Nanobody mutations against a Coriobacteriia ACT domain-containing protein

Target sequence: MIDQITVFLENKRGRIASLCRTLGDANINMAALSVADTTEYGIVRIICSDTDAAIAALDAGGYRAVKTKVMAIAVPHHPGGAADLLEKLDDLDVDIEYFYCFSTTDDLAVLALKISDPASAAEASWAIEKAGFHVFDQDEIE

Starting nanobody (VHH) sequence: QVQLVESGGGLVQAGGSLRLSCAASGSTDDIYIMGWYRQAPGKQRELVAAIFSDGDIDYADSVKGRFTLSRDNAKNTVYLQMNSLKPEDTAVYYCNVITEVEYWGQGTQVTVSS

A model of the two together, with the target as the first chain:
Amino acid sequence: MIDQITVFLENKRGRIASLCRTLGDANINMAALSVADTTEYGIVRIICSDTDAAIAALDAGGYRAVKTKVMAIAVPHHPGGAADLLEKLDDLDVDIEYFYCFSTTDDLAVLALKISDPASAAEASWAIEKAGFHVFDQDEIE
Amino acid sequence: QVQLVESGGGLVQAGGSLRLSCAASGSTDDIYIMGWYRQAPGKQRELVAAIFSDGDIDYADSVKGRFTLSRDNAKNTVYLQMNSLKPEDTAVYYCNVITEVEYWGQGTQVTVSS
Repeated sequence: MIDQITVFLENKRGRIASLCRTLGDANINMAALSVADTTEYGIVRIICSDTDAAIAALDAGGYRAVKTKVMAIAVPHHPGGAADLLEKLDDLDVDIEYFYCFSTTDDLAVLALKISDPASAAEASWAIEKAGFHVFDQDEIE
Repeated sequence: QVQLVESGGGLVQAGGSLRLSCAASGSTDDIYIMGWYRQAPGKQRELVAAIFSDGDIDYADSVKGRFTLSRDNAKNTVYLQMNSLKPEDTAVYYCNVITEVEYWGQGTQVTVSS
């Protein structure tokens, strides 16, 4: 499991840009950024190497930020790579709340996945690695 | 998963009061925002009030000074005290909870008669 930063923003013009400026001014480089909307608030999902520094900068900037545990899994970067992983997770009866791709190379894509049940995530991590996928640790995040 | 149980709706005369309640159960350790929305016939659903995990509360301008949102953290329950009710407050009121994703209650009808 790795740390994701989850930020709740009012749906106002310029709020995402201000969030990114706050992190940039604190010298935080984001490895990933994903945005989801709710009715009144945006949910911004951020992966970076120094999660504690990023949260401290966001708190100082007046943002509501929390840590969320997600799985980060490398899949082959070819047609069907993500489907192979998702089918394996379905076979394991793992309930995924959301996922997004946050890194690609010529050979690999890295997916972040939020698992509904933490106990299922731990069991799934073992089965997924046994199936030949690489599950990332926090210290592997650039 | 979060399950929401709403109560407290009903029929009330203008100038009256109602208290809505919404109890959250299930995976409640990650609740960051709880609150109420409402939808009148033919209108879009709108925010009424929301409370954040730090205790800060947003109110719609149309309800400020009349409605009070409060939370019992031990019960994961929010209450909406609605005072000085107007016919314009007539709507279905929906509990809303935000964890990593958004959850909705089934809705409770509030009807304010003249």

The target is an ACT domain-containing protein from Coriobacteriia, and the site lies mostly on its strands. Target Phe8, Tyr41, Ile43 and Val66 offer hydrophobic surface, while Thr6, Thr68, Tyr98 and Lys114 form a more polar patch. The site also includes the target's charged Glu10, Arg64 and Glu97 and a loop running from Thr38 to Glu40.

All structures and binding effects described here come from computation rather than measurement. Residues are numbered sequentially along each chain, without an antibody numbering scheme. Mutations are always in the binder, and each variant is compared with the parent sequence, meaning the best design so far.

Problem: Does Y32N/F52K/D54E sacrifice binding strength?

Solution: Yes, predicted strength is sacrificed. In the parent sequence, Tyr32 in CDR1 rests against target Phe8 and Val66. In CDR2, Phe52 lies against target Tyr41 and Arg64, and Asp54 grazes that arginine. The variant cannot be placed reliably on the target. Losing both rings plausibly costs packing, and the new lysine may repel the arginine.

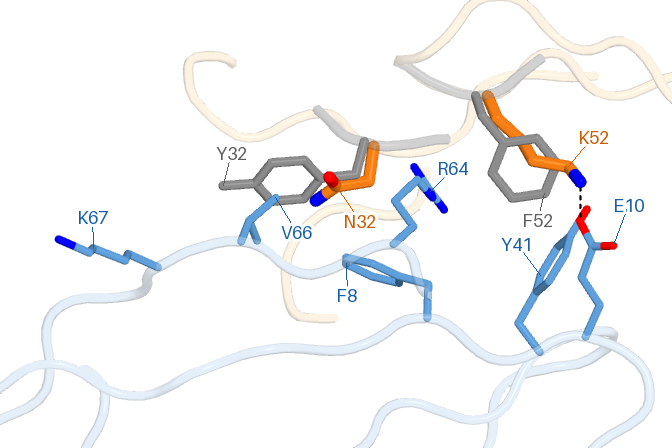
Y32N and F52K near target Phe8, Tyr41, Arg64 and Val66, with old side chains gray, new ones orange and target residues blue. The close-ups each come from a single predicted structure, whose polar contacts are dashed; some don't hold up in repeat predictions, and the text doesn't count them.

Problem: Does the Y32T/I98L variant bind the target more tightly than the parent sequence does?

Solution: No, it is predicted to bind less tightly. Binder Tyr32 and CDR3 residue Ile98 both lean on target Phe8, and the isoleucine also meets target Thr38. No dependable complex emerges for the variant. Threonine may be too small to replace a ring, and leucine branches differently from isoleucine, so either could loosen the fit.

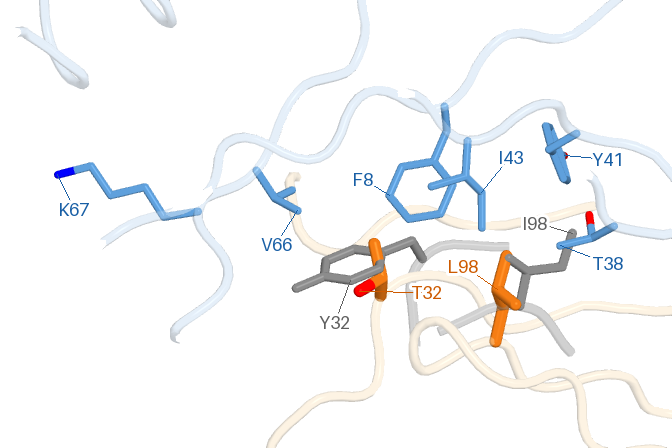
I98L and Y32T beside target Phe8, Thr38 and Val66.

Problem: What happens to binding in the Y32L/I33F variant?

Solution: It likely goes down. In the parent's CDR1, Ile33 sits against target Phe8 and Tyr41, next to binder Tyr32. Both replacements are hydrophobic, yet the modelled binding mode becomes uncertain, which suggests that this surface needs a particular shape as well as nonpolar character.

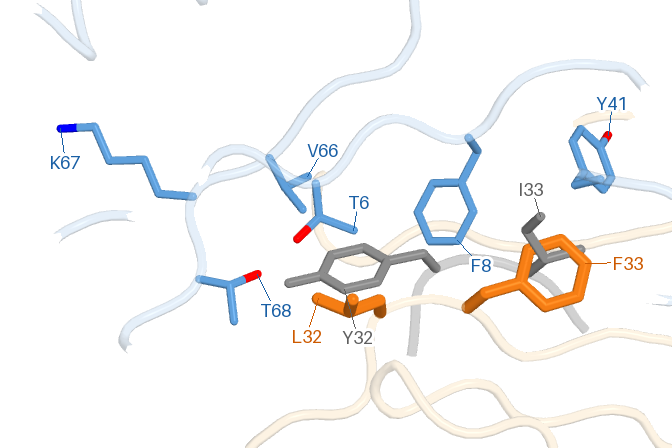
Y32L and I33F with target Phe8, Tyr41 and Val66.

Problem: What is the verdict on F52E/E100N?

Solution: Detrimental, by prediction. Glu100 in CDR3 hydrogen-bonds to target Thr6, Thr68 and Tyr98, lies against Lys114 and makes a backbone hydrogen bond with Arg45. Asparagine is shorter and uncharged, so it may fail to span that patch, while F52E removes the ring beside target Tyr41. The variant has no trustworthy placement, and the two effects cannot be separated.

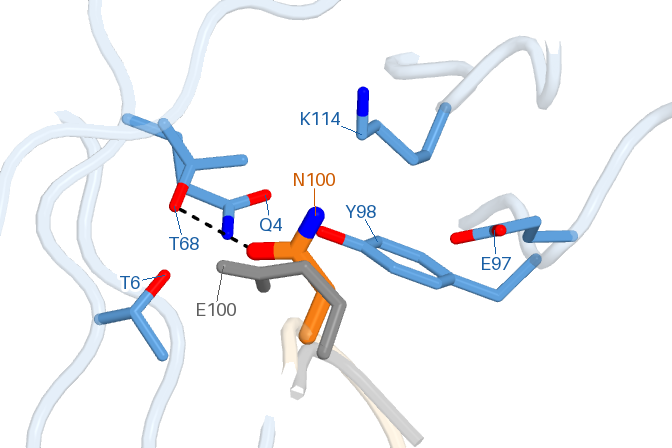
E100N among target Thr6, Thr68, Tyr98 and Lys114.

Problem: Would you expect I33F/I98A to help this binder engage the target?

Solution: No, it should hinder engagement. Both parent isoleucines press on target Phe8, and without them no clear docking arrangement is predicted. Alanine probably leaves a gap at binder position 98, and a rigid ring at position 33 may be unable to fill it.

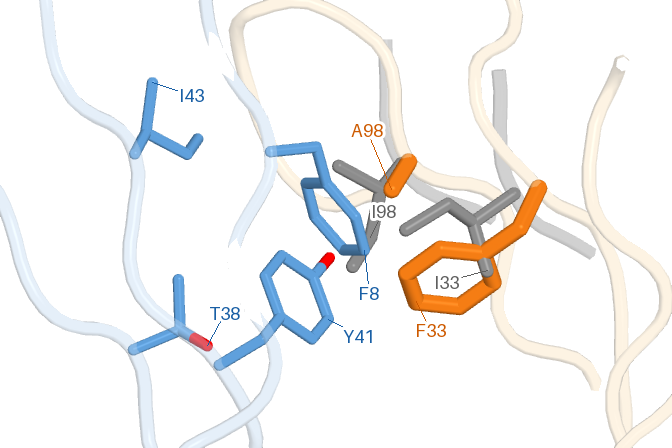
I98A and I33F near target Phe8, Thr38, Tyr41 and Ile43.

Problem: Is binding better after A50E/D54L, or not?

Solution: It is predicted to be worse. In CDR2, Ala50 only brushes target Tyr41, as Asp54 does target Arg64, and the variant's contacts are unresolved. Glutamate may crowd the tyrosine and bring negative charge toward target Glu40, while leucine gives up a charge that complements the arginine.

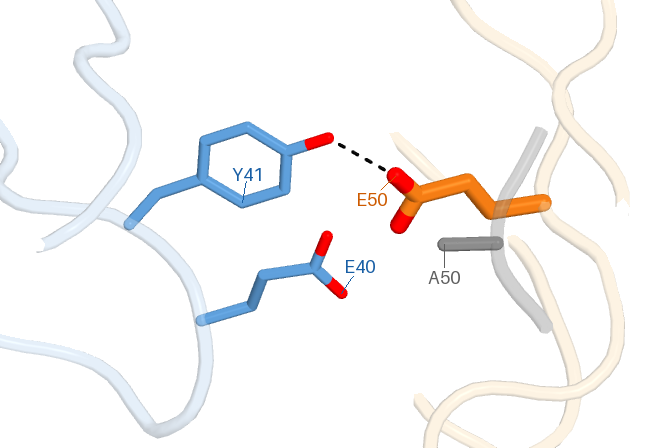
A50E beside target Glu40 and Tyr41.

Problem: Does Y32H/D58S sacrifice binding strength?

Solution: No, predicted strength improves, and this variant becomes the parent sequence. Binder His32 keeps the tyrosine's packing against target Phe8 and Val66, consistent with a flat ring suiting that spot. In CDR2, Ser58 gives up the aspartate's hydrogen bond to target Tyr41 but also removes a negative charge near target Glu10. This trade does not clearly explain the gain.

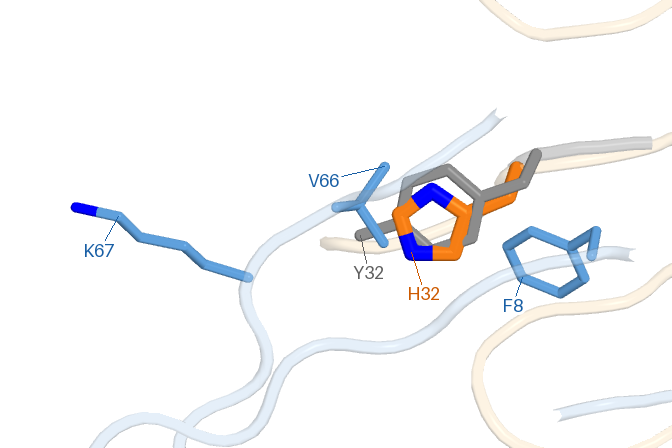
Y32H with target Phe8, Val66 and Lys67.

Problem: Does the T99M/E100L variant bind more tightly than the parent sequence does?

Solution: No, it is predicted to bind far less tightly, with no reliable bound position. In the parent's CDR3, Thr99 merely skims target Phe8, whereas Glu100 hydrogen-bonds to target Thr6, Thr68 and Tyr98. A leucine side chain cannot make those bonds, which is a likely cause, although methionine's bulk may contribute.

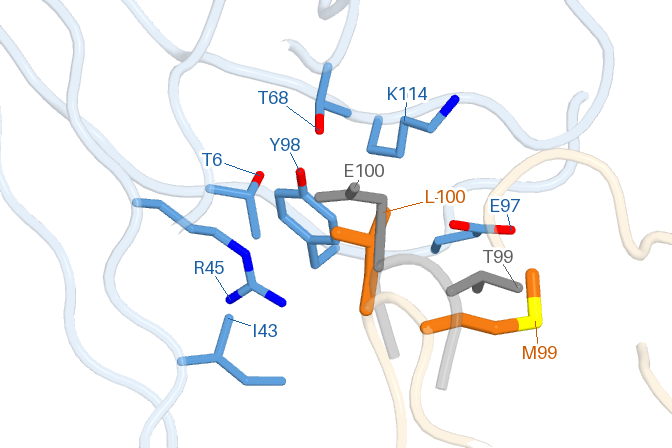
E100L and T99M near target Thr6, Thr68, Tyr98 and Lys114.

Problem: What happens to binding in the S27G/H32W/F52W variant?

Solution: It likely goes up, and all three mutations are carried forward. Binder Trp32 still covers target Phe8 and Val66, while Trp52 keeps target Tyr41 and Arg64 and also reaches Phe8 and Glu10. The larger rings plausibly cover this surface more fully, though binder Ile33 loses touch with target Phe8.

In CDR1, Gly27 drops the serine's faint contact with target Ser116, while neighboring Thr28 now hydrogen-bonds to that residue's backbone and meets target Pro118. Binder Asp29 comes near the like-charged target Glu97. No single mutation can be credited.

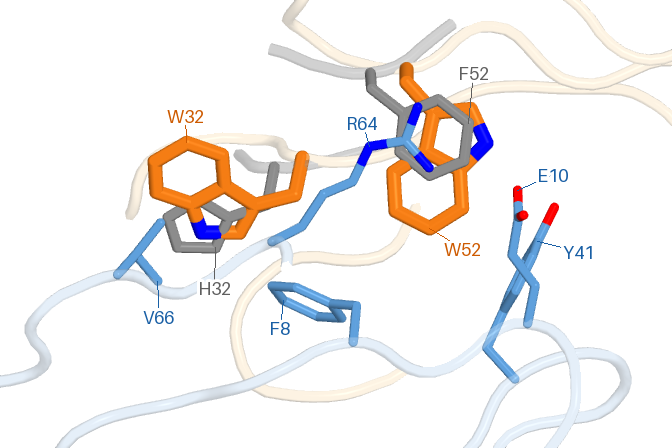
F52W and H32W with target Phe8, Glu10, Tyr41, Arg64 and Val66.

Problem: What is the verdict on S53I/S58D?

Solution: Beneficial, by prediction, so both CDR2 mutations join the parent sequence. Binder position 53 has no lasting target contact as serine or isoleucine. Where Ser58 only grazes target Glu10, the restored Asp58 hydrogen-bonds to target Tyr41, and binder Glu100 regains packing against target Thr6. Removing and restoring this aspartate have each accompanied an improvement, so its own value remains unclear.

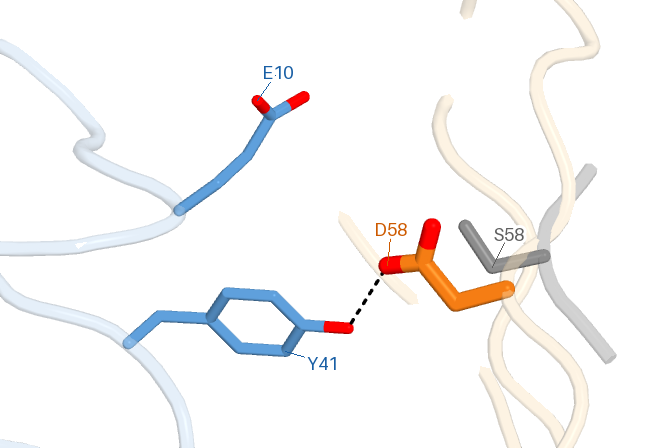
S58D beside target Glu10 and Tyr41.

Problem: Would you expect T28I/D54G to help this binder engage the target?

Solution: No, it should hinder engagement severely. Binder Asp54 now forms a salt bridge with target Arg64, which glycine abolishes. Ile28 loses the threonine's contact with target Ser116 and Pro118, only slight in this parent, and binder Trp52 parts from target Glu10. The salt bridge seems the largest loss, and glycine may also loosen CDR2.

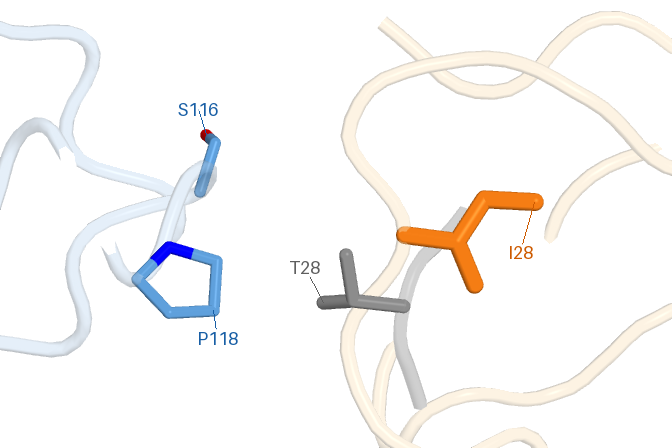
T28I near target Ser116 and Pro118.

Problem: Is binding better after A50P/E100F, or not?

Solution: It is predicted to be much worse. Binder Pro50 brushes target Tyr41 much as alanine does. Phe100 keeps the packing against target Thr6, Thr68 and Lys114 and the backbone bond with Arg45, but loses the glutamate's side-chain hydrogen bonds, suggesting that filling this polar patch is not enough. Elsewhere, hydrogen bonds from binder Asp58 to target Tyr41 and from binder Tyr103 to target Glu97 disappear, as does binder Trp52's contact with target Glu10.

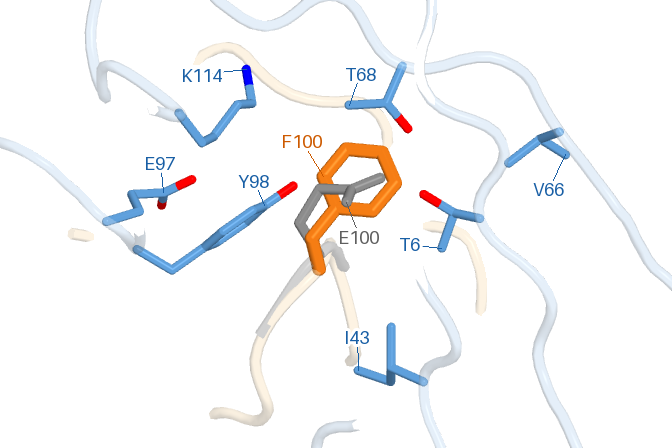
E100F among target Thr6, Thr68, Tyr98 and Lys114.

Problem: Does W32Y/D54P/Y103R sacrifice binding strength?

Solution: Yes, computed strength falls. Binder Tyr32 still meets target Phe8 and Val66, and Arg103 in CDR3 replaces a hydrogen bond to target Glu97 with a salt bridge. However, Pro54 forfeits the bridge to target Arg64, binder Asp58 loses its bond to target Tyr41, and binder Glu100 stops packing against target Thr6. The new charge pair apparently cannot offset the other changes.

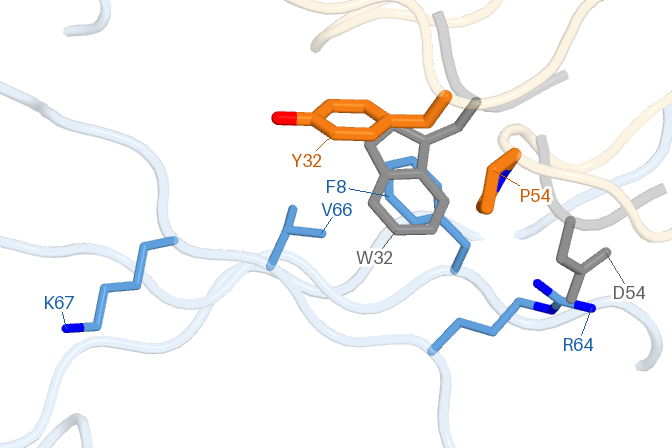
W32Y and D54P with target Phe8, Arg64 and Val66.

Problem: Does the T99S/E102Q variant bind more tightly than the parent sequence does?

Solution: Yes, it is predicted to bind more tightly, and both CDR3 mutations are kept. Ser99 lightly touches target Ile43 as well as Phe8. Gln102 stays against target Thr38 but lacks the glutamate's hydrogen bonds to Thr39. Binder Ile98 gains target Ile43, binder Trp52 trades target Glu10 for Leu9, and binder Glu100 loses target Thr6. Better hydrophobic packing, or less negative charge facing an acidic target, may outweigh the lost bonds.

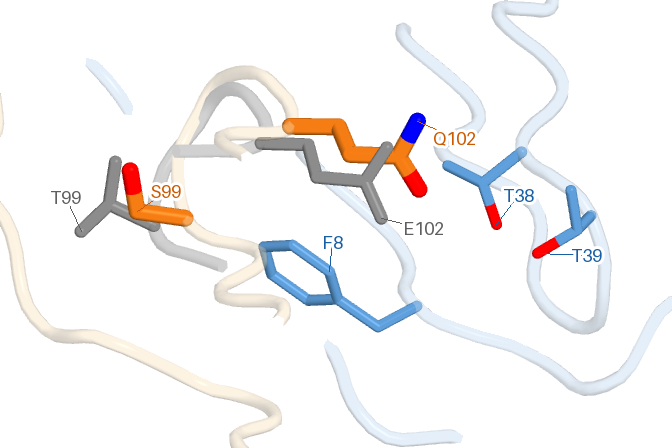
E102Q and T99S near target Phe8, Thr38 and Thr39.

Problem: What happens to binding in the D58E/E100Y variant?

Solution: It likely goes down sharply, and no convincing complex is predicted. Tyrosine can form hydrogen bonds, but it is probably too bulky to reproduce those of binder Glu100 with target Thr68 and Tyr98, and it offers target Lys114 no opposite charge. Lengthening binder Asp58 may also disturb the bond to target Tyr41 while leaving an acid near Glu10.

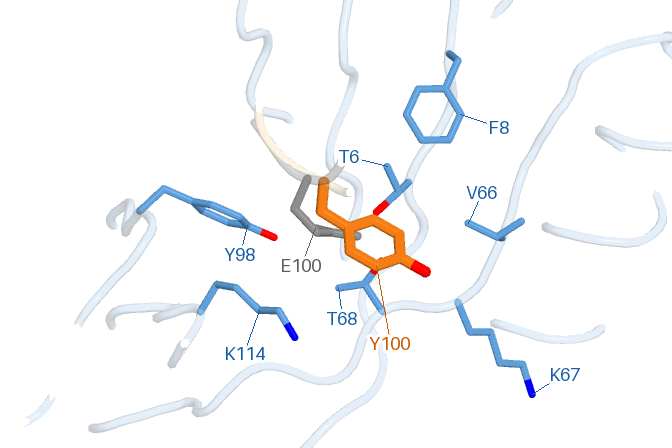
E100Y among target Thr6, Thr68, Tyr98 and Lys114.

Problem: What is the verdict on W52F/D54N?

Solution: Strongly detrimental, by prediction. Binder Trp52 spans target Phe8, Leu9, Tyr41 and Arg64, and binder Asp54 pairs with that same arginine. Both mutations look conservative, yet the variant's position on the target becomes uncertain. A smaller ring and a neutral amide plausibly weaken packing and charge pairing together.

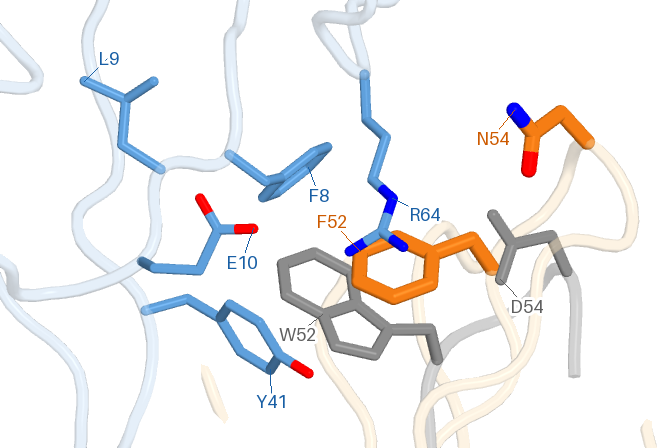
W52F and D54N with target Phe8, Leu9, Tyr41 and Arg64.

Problem: Would you expect I98N/S99Q/Y103M to help this binder engage the target?

Solution: No, it should greatly hinder engagement. Binder Ile98 nestles among target Phe8, Thr38, Tyr41 and Ile43, a largely nonpolar setting that probably suits asparagine poorly. Glutamine adds bulk where binder Ser99 hardly reaches the target, and methionine lacks the hydroxyl of binder Tyr103, which hydrogen-bonds to target Glu97. The modelled complex is too uncertain to show which matters most.

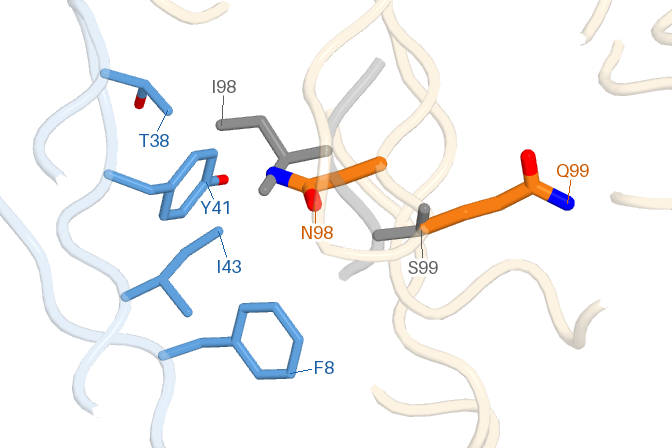
I98N and S99Q near target Phe8, Thr38, Tyr41 and Ile43.

Problem: Is binding better after A50F/W52Q/D58V, or not?

Solution: It is predicted to be far worse, with no settled binding mode. All three parent residues meet target Tyr41, Ala50 and Trp52 through packing and Asp58 through a hydrogen bond. Phenylalanine may overfill the alanine's space, glutamine lacks the broad ring, and valine's side chain cannot make the bond.

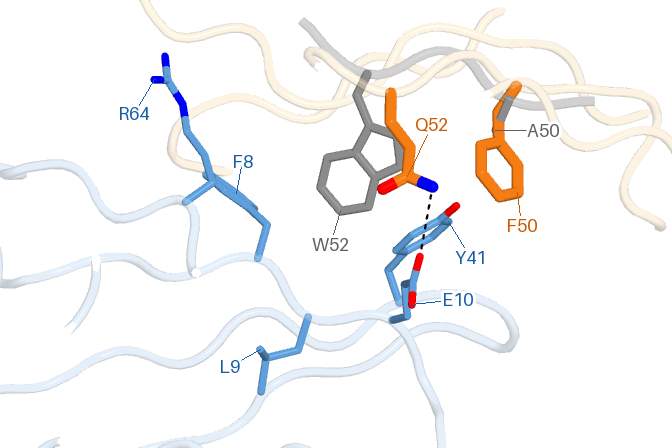
W52Q and A50F with target Phe8, Leu9, Tyr41 and Arg64.

The best design overall is the T99S/E102Q variant. Relative to the start it carries S27G/Y32W/F52W/S53I/T99S/E102Q, and it is predicted to bind far better, with a confidently modelled interface.

Final sequence: QVQLVESGGGLVQAGGSLRLSCAASGGTDDIWIMGWYRQAPGKQRELVAAIWIDGDIDYADSVKGRFTLSRDNAKNTVYLQMNSLKPEDTAVYYCNVISEVQYWGQGTQVTVSS

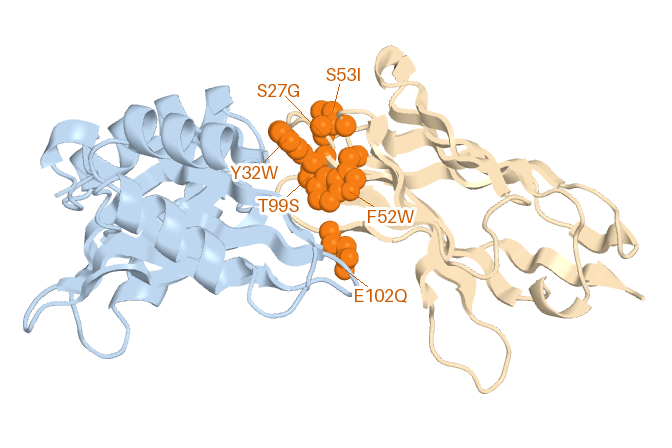
The whole final complex, with the target pale blue, the binder pale orange and side chains that differ from the start shown as orange spheres.

For this target, the predictions favor broad aromatic rings at binder positions 32 and 52, with isoleucines at 33 and 98, to cover the surface around target Phe8 and Tyr41. They favor glutamate at 100 for the polar patch of target Thr68, Tyr98 and Lys114, and aspartate at 54, which joins binder Asp56 in pairing with target Arg64. Small residues at 50 and 99, glutamine at 102 and tyrosine at 103 complete the preferred set, while the unmutated framework residues Tyr37 and Leu47 meet the target's loop at Thr39 and Glu40.

The predictions disfavor nonaromatic residues at 32 or 52, phenylalanine at 33, larger side chains at 50, and the replacements tried for binder Asp54, Ile98 and Glu100. Because every variant combines mutations, each of these single-position preferences is an inference.